Designing a nanobody against a CYTH domain protein

A lone tryptophan, set in a helix rich in acidic residues, is the most distinctive feature of this binding site. The site spans helices and adjoining loops of a CYTH domain-containing protein from the Bacteroidota/Chlorobiota group, and the binder is a 121-residue nanobody. All structures and binding effects described here come from calculation, and only experiments could confirm them.

The target sequence is: MAQNLELKVRVNSHESFKKILKAISAEYKGVLLQKDTYYNYKKGLLKLRSVNGGFEFIKYLRDESADKRWSNYELIKITSQNAEEFLNDVFTVEAVVEKSRELYLYKNTRIHLDTVKSLGNFIELETVVDEKGQSDAEERYWEIFDLLNLSAYDEIKSSYRNLILKK

The starting nanobody is: QVQLVETGGGSVQAGDSLTLSCAASERISNFFRMGWYRQVPGKEREPVAALIIKVDVTNYADSVEGRFTISRDNAKNTMYLRMSSLKPEDTAVYYCAALRRRRPSERYFYWGQGTQVTVSS

Computed backbone of the complex, before any changes:
């Protein structure tokens, strides 16, 4: 059974990491400006995602198997530019996660350089396990982990939403 | 077992230069990465400079960029940290570290015992 390899660490800044990524010729994929507004919703997770001028209204039904994945979700796209104002008036806002994400690819591992409003700077890795198998994915994951010296930083197990709520 | 021995620490004045050495018990080319870390009492150890040997890339913490230079002498199995324009906030115990990788999941870190650098204003 294949399983993606994921990591989140808190860092002080992205600059030294950008130098490494440039030196190893990691592919720059651009910047994602994303705002997730989470609403009070008893049946699971309800959010409005604003990303690069578009809106998605997303509902996740809670999977009660121990703080894991949100596996069942429905989304609708909203084209009206007043979506945020409208939904914030209808629902109670529980948390807002606003971030700037720079995406790099290195040997099919995604490297996210995140700046999250009120939380600071983070790096996320995601290595997809494909047809080459788990051992190949581990090789790719640990290579970039070591290139970026990520063992020197504190691993964060919580979502950005949860970090905001604990403030 | 890999051994790393730091030398060159000491007390200096702000603005001075100091060069740290890290002698390794084997060839530097055997490591994936070598580098320098520092620790102020009561704080976490932080990275200062790294030499990623596999790709021959050097990297520096923002706070030391332009002032510190990492280098190596392969014949002597020695890595150096040349520190110039030293500031009181550079005061710390400096550690040499090396990472060896046999396989992706078989990673071994080695640390020196540390050398004190004290910068007076």
């Amino acid at each position: 059974m294949a399983q993606n390899l994921e990591l989140k660490v808190r860092v002080n800044s992205h600059e030294s990491f950008k130098k490494i990524l440039k030196a190893i010729s990691a592919e720059y994929k651009g910047v994602l400006l994303q705002k997730d507004t989470y609403y009070n919703y008893k049946k699971g997770l309800l959010k409005l995602r604003s990303v690069n001028g578009g809106f998605e209204f997303i509902k996740y039904l809670r999977d009660e198997s121990a703080d894991k994945r949100w596996s069942n979700y429905e989304l609708i796209k909203i084209t009206s530019q007043n979506a945020e104002e409208f939904l914030n008036d209808v629902f109670t806002v529980e948390a807002v996660v606003e971030k700037s994400r720079e995406l790099y690819l290195y040997k099919n591992t995604r490297i996210h350089l995140d700046t999250v409003k009120s939380l600071g700077n983070f790096i996320e890795l995601e290595t997809v396990v494909d047809e080459k198998g788990q051992s190949d994915a581990e090789e790719r994951y640990w290579e970039i982990f070591d290139l970026l010296n990520l063992s020197a930083y504190d691993e964060i197990k919580s979502s950005y939403r949860n970090l905001i709520l604990k403030k | 077992q890999v051994q790393l021995v730091e030398t060159g620490g000491g007390s200096v004045q702000a603005g001075d230069s100091l060069t740290l050495s890290c002698a390794a018990s084997e060839r530097i080319s055997n490591f994936f990465r070598m580098g320098w870390y520092r620790q102020v009492p009561g704080k976490e150890r932080e990275p200062v400079a790294a030499l990623i040997i596999k790709v021959d890339v050097t990297n520096y913490a923002d706070s030391v960029e332009g002032r510190f230079t990492i280098s190596r002498d392969n014949a002597k199995n020695t890595m150096y940290l040349r520190m110039s324009s030293l500031k009181p906030e550079d005061t710390a115990v400096y550690y040499c570290a090396a990472l060896r990788r046999r396989r992706p999941s078989e990673r071994y870190f080695y640390w020196g015992q540390g050398t004190q650098v004290t910068v007076s204003s």

Residues are numbered sequentially along each chain, without an antibody numbering scheme. Every substitution is in the binder, and each design is built on and compared with the current lead, initially the starting nanobody.

The first design, Y108F in CDR3, leaves predicted binding essentially unchanged. Neither ring makes lasting contact with the target, so the lost hydroxyl has no evident interface role. The substitution is not kept.

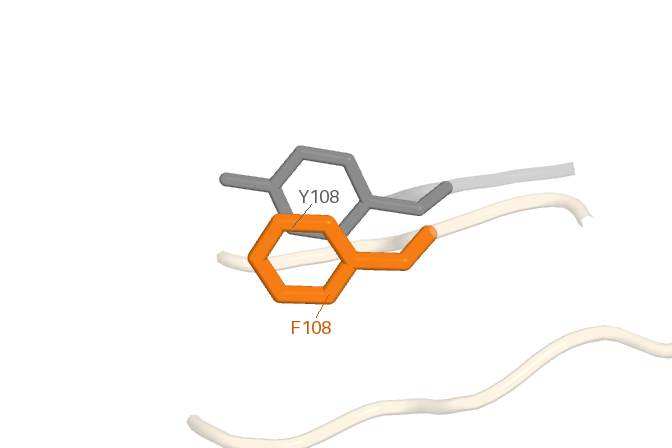
Y108F has no target residue near enough to draw; in the close-ups, old side chains are gray, new ones orange and target residues blue. The close-ups each come from a single predicted structure, whose polar contacts are dashed; the text follows the consensus of the predictions, so the two can differ.

L99G, also in CDR3, is strongly disfavored by the calculation. The leucine rests against target D146, and with glycine the model finds no reliable placement for the binder. Removing the side chain probably costs packing and may also loosen the loop.

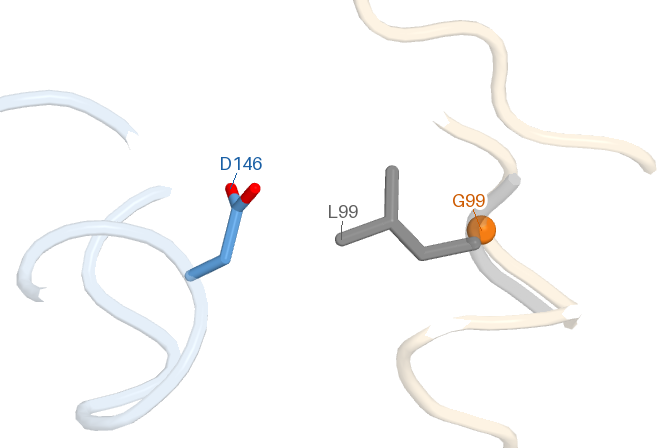
L99G is shown with target D146.

With R33T in CDR1, predicted binding is improved. The arginine hydrogen bonds to target N149 and the backbone of D146, whereas threonine only grazes these residues. Elsewhere, binder V57 shifts from target A23 to I20, binder N59 leaves I20, and binder E65 loses its salt bridge to target K19. These contacts do not readily explain the gain, though a smaller side chain may let the surfaces settle together differently. This design becomes the current lead.

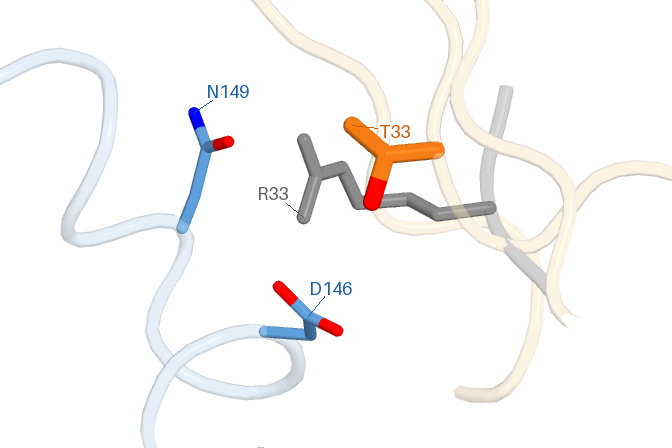
R33T is shown with target D146 and N149.

Combining F32P in CDR1 with A50P in CDR2 scores far below the current lead. The phenylalanine lies against target D146 and L147, while the alanine just brushes N149. The double mutant has no dependable modelled position on the target. Proline restricts the backbone and removes an amide hydrogen, so either substitution could be disruptive.

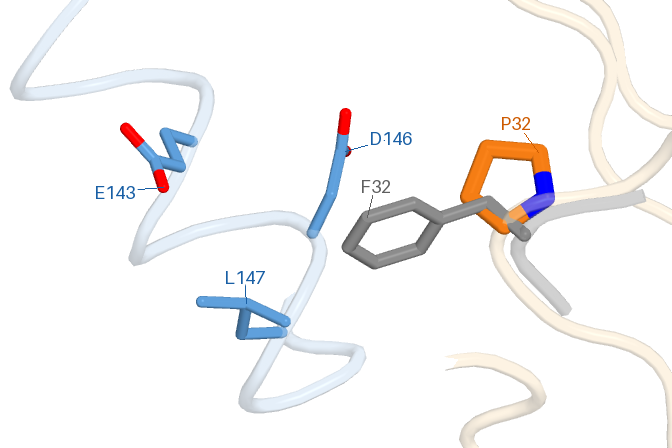
F32P, one of the paired substitutions, is shown with target E143, D146 and L147.

N59I in CDR2 together with S105L in CDR3 is favored by the calculation. The asparagine touches and hydrogen bonds to target S16; isoleucine gives up that bond but contacts S16, I20 and N149. Leucine reaches target E138 and E139, where serine has no consistent partner. Added packing is a plausible reason, since even glutamate offers methylene groups to lean on, but the credit cannot be divided. Both substitutions join R33T in the current lead.

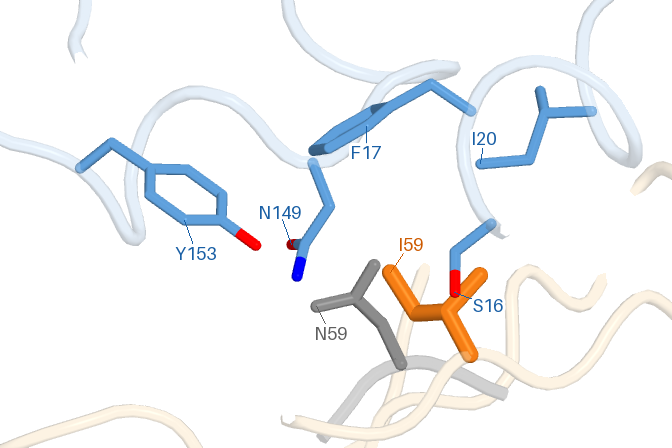
N59I is shown with target S16, F17, I20, N149 and Y153.

R102I in CDR3 scores about level with the current lead. Neither side chain engages the target, which probably explains why exchanging a charge for a hydrocarbon matters so little. Arginine stays.

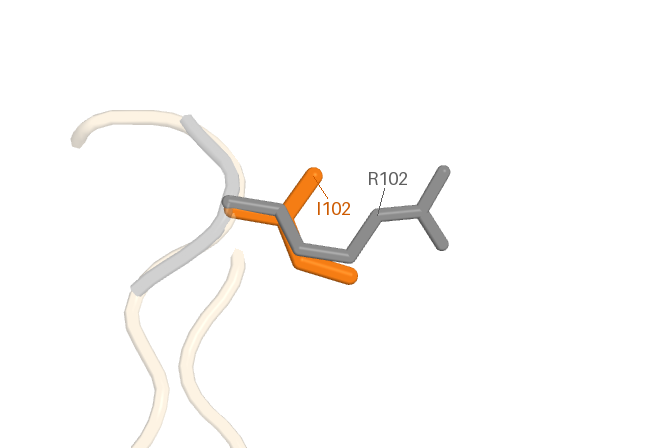
R102I is shown with no target residue close enough to draw.

A design carrying V55K in CDR2 and F109L in CDR3 is much less likely to bind, by the model. Valine sits against target A23, whereas lysine lies against L147, bringing a charge to a nonpolar patch. Leucine retains only a trace of the phenylalanine's contact with target S151. Binder I52 also loses target N149, and binder R101 loses E143. The misplaced charge is a reasonable suspect, but the pair does not isolate it.

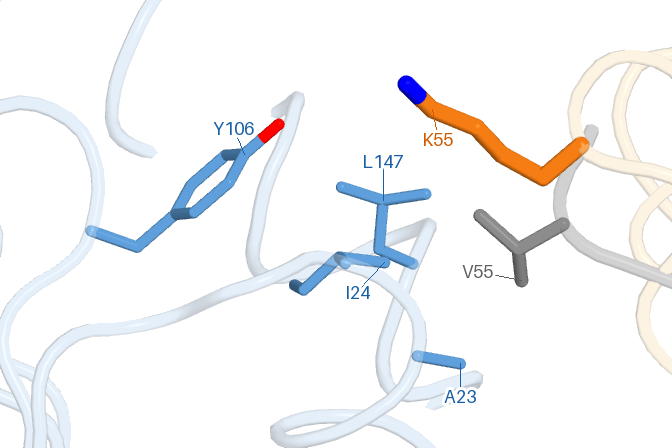
V55K is shown with target A23, I24, Y106 and L147.

I52W with V57Q, both in CDR2, is expected to hurt badly. In the current lead, the isoleucine fits against target L147 and N149, and the valine against I20. After the substitutions, the calculation cannot place the binder with confidence. Tryptophan may be too bulky here, glutamine too polar, or both.

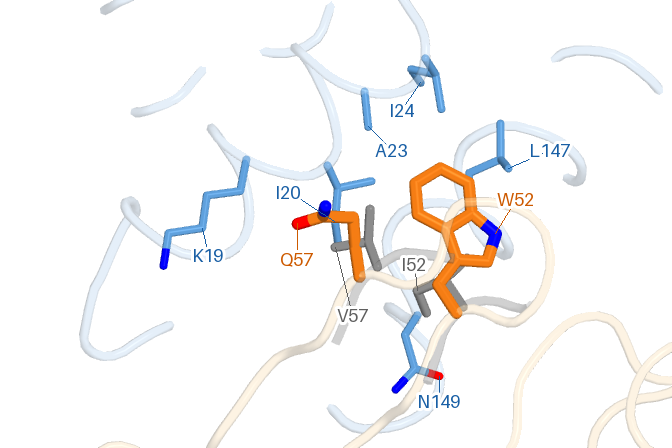
I52W and V57Q are shown with target K19, I20, A23, I24, L147 and N149.

For R100K in CDR3, predicted binding is about the same. The positive charge is preserved, and neither residue holds a contact with the target. The current lead stands.

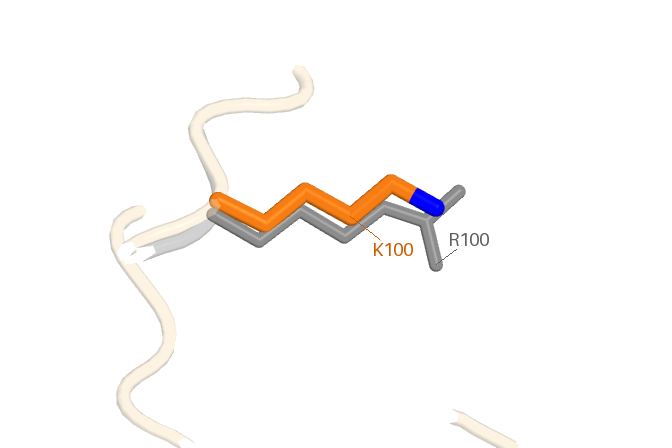
R100K is shown without target residues, as none lies close enough.

I52T scores below the current lead. Threonine still touches target L147 and adds hydrogen bonds to its backbone and to N149, but it loses the isoleucine's packing against N149. A likely reading is that these bonds do not repay the lost nonpolar bulk and the cost of stripping water from a hydroxyl.

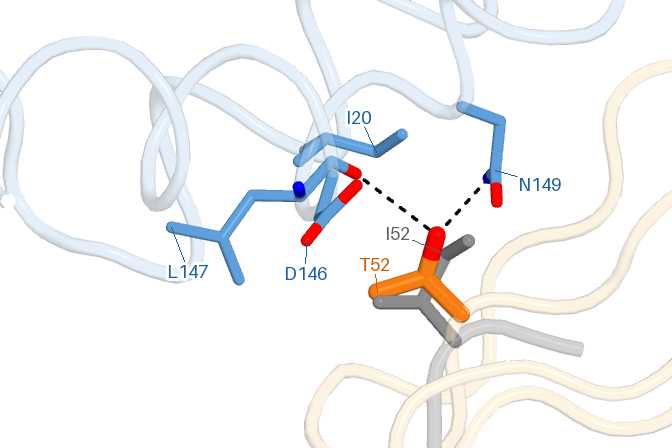
I52T is shown with target I20, D146, L147 and N149.

When I52L is paired with P104E in CDR3, predicted binding is sharply reduced. Leucine keeps target N149 but trades L147 for I20. The proline rests on target E139, which the new glutamate hardly reaches. Binder V55 also comes away from target A23, and binder R107 loses its packing against D146. Altered branching at 52, lost loop rigidity and an acid facing an acidic helix could each contribute.

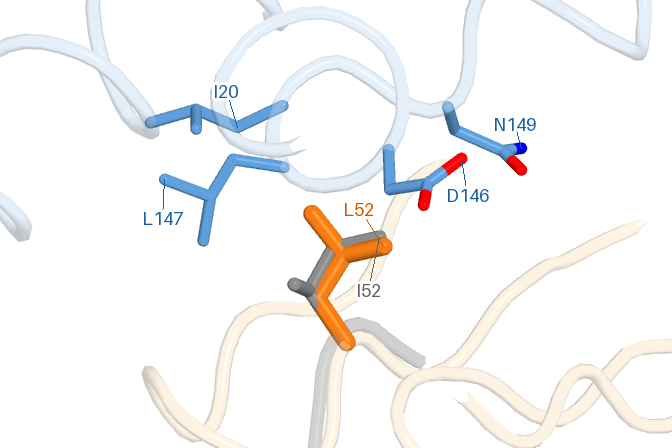
I52L, one of the paired substitutions, is shown with target I20, D146, L147 and N149.

F32P on its own is disfavored by the calculation. Proline does not replace the ring's contacts with target D146 and L147. Binder R101 and R107 also lose packing against D146, and R101 against E143, suggesting that the phenylalanine helps seat CDR3. The drop is smaller than for the earlier proline pair, which hints that A50P adds harm, although the current lead has changed in between.

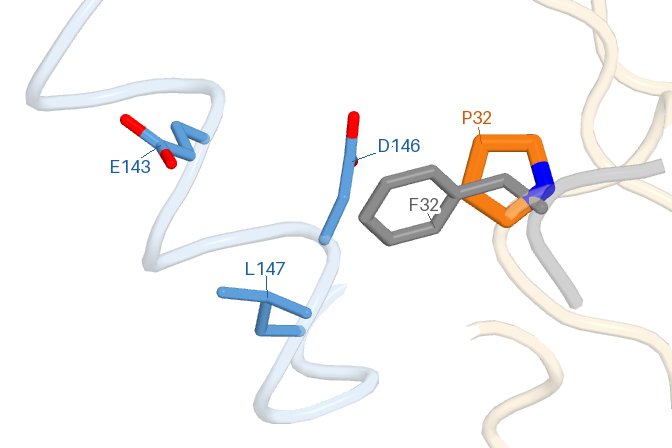
F32P is shown with target E143, D146 and L147.

V57L is expected neither to help nor to hurt appreciably. Leucine keeps the valine's contact with target I20 and extends to K19. The position seems to have room for a larger aliphatic group without rewarding it, and valine is retained.

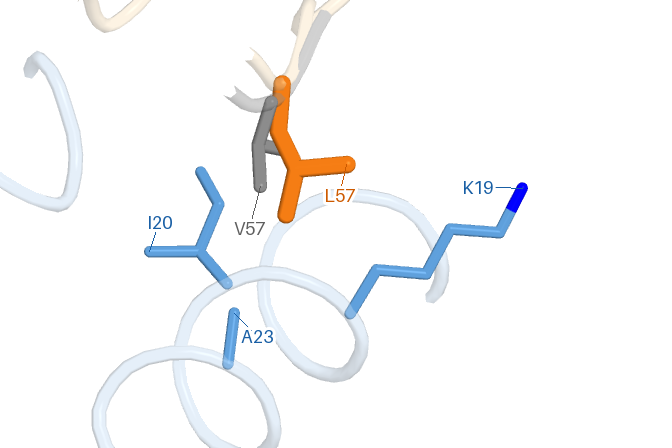
V57L is shown with target K19, I20 and A23.

The calculation puts L99S far below the current lead. Serine fails to maintain the leucine's contact with target D146, and a new contact between binder R107 and target F145 does not make up for it. Glycine and serine together suggest that this position needs nonpolar bulk, even beside an aspartate.

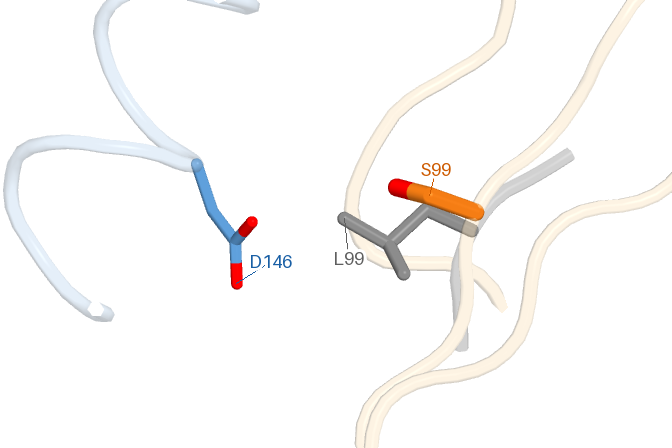
L99S is shown with target D146.

V55I makes the nanobody more likely to bind, by the model. Valine touches target A23, while isoleucine reaches I24 and L147, plausibly bridging the hydrophobic faces of two helices. Binder P47 gains contact with target Y153 and binder T58 forms a backbone hydrogen bond to K19, although binder R101 loses E143. The earlier lysine also reaches L147, so the nonpolar character of the contact may matter. V55I is carried into the current lead.

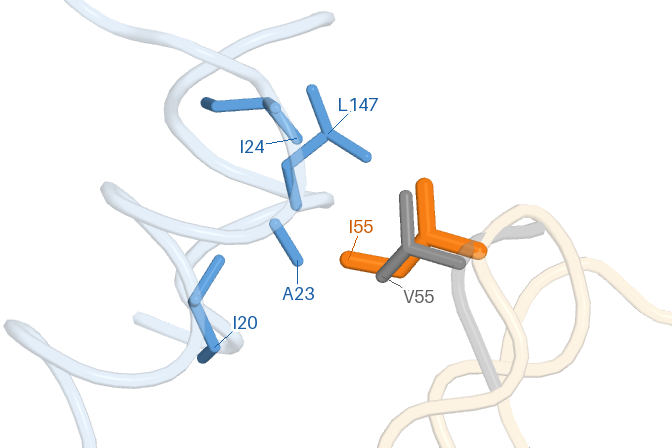
V55I is shown with target I20, A23, I24 and L147.

F109K leaves predicted binding roughly unchanged and is not adopted. A hydrogen bond to target S151 replaces the ring's packing there, apparently an even trade. This tolerance points toward V55K as the problem in the earlier pair, though F109L is never tested alone.

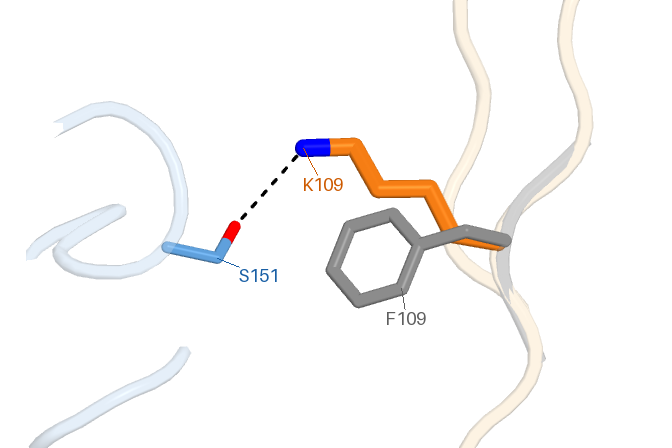
F109K is shown with target S151.

The best design overall carries R33T, V55I, N59I and S105L. It scores far above the starting nanobody, and its predicted interface is a confident one.

The final sequence is: QVQLVETGGGSVQAGDSLTLSCAASERISNFFTMGWYRQVPGKEREPVAALIIKIDVTIYADSVEGRFTISRDNAKNTMYLRMSSLKPEDTAVYYCAALRRRRPLERYFYWGQGTQVTVSS

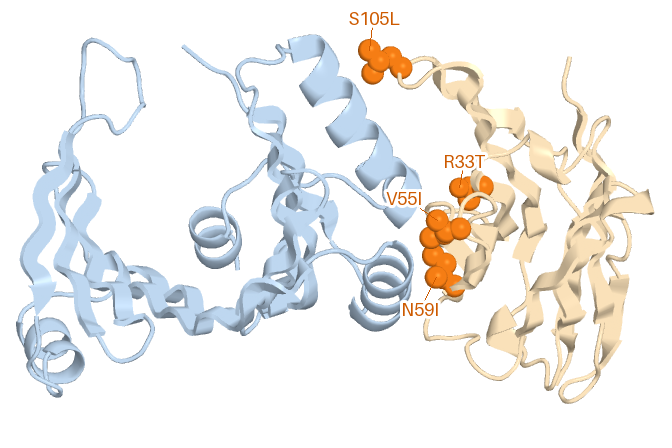
The whole final complex shows the target in pale blue and the binder in pale orange, with side chains that differ from the start as orange spheres.

The predictions favor a binder that surrounds target D146 and covers the neighboring hydrophobic patch. Around D146, they favor an aromatic ring at binder position 32, leucine at 99, and the compact threonine over arginine at 33. Binder R101 and R107 supply salt bridges to D146, and R107 also lies against the target's tryptophan, W142, though neither arginine is tested by substitution.

Over target I20, I24, L147 and N149, the model prefers branched aliphatic side chains: isoleucine at binder positions 52 and 55, and valine or leucine at 57. Isoleucine at 59 and leucine at 105 are favored as a pair, with the latter touching target E138, E139 and W142 in the final complex. Binder positions 100, 102, 108 and 109 tolerate the single substitutions tried without predicted gain.

The calculations argue against small residues at 99, proline at 32, and trading packing for hydrogen bonds at 52. With less certainty, because the evidence comes from pairs, they also discourage proline at 50, tryptophan or leucine at 52, lysine at 55, glutamine at 57 and glutamate at 104.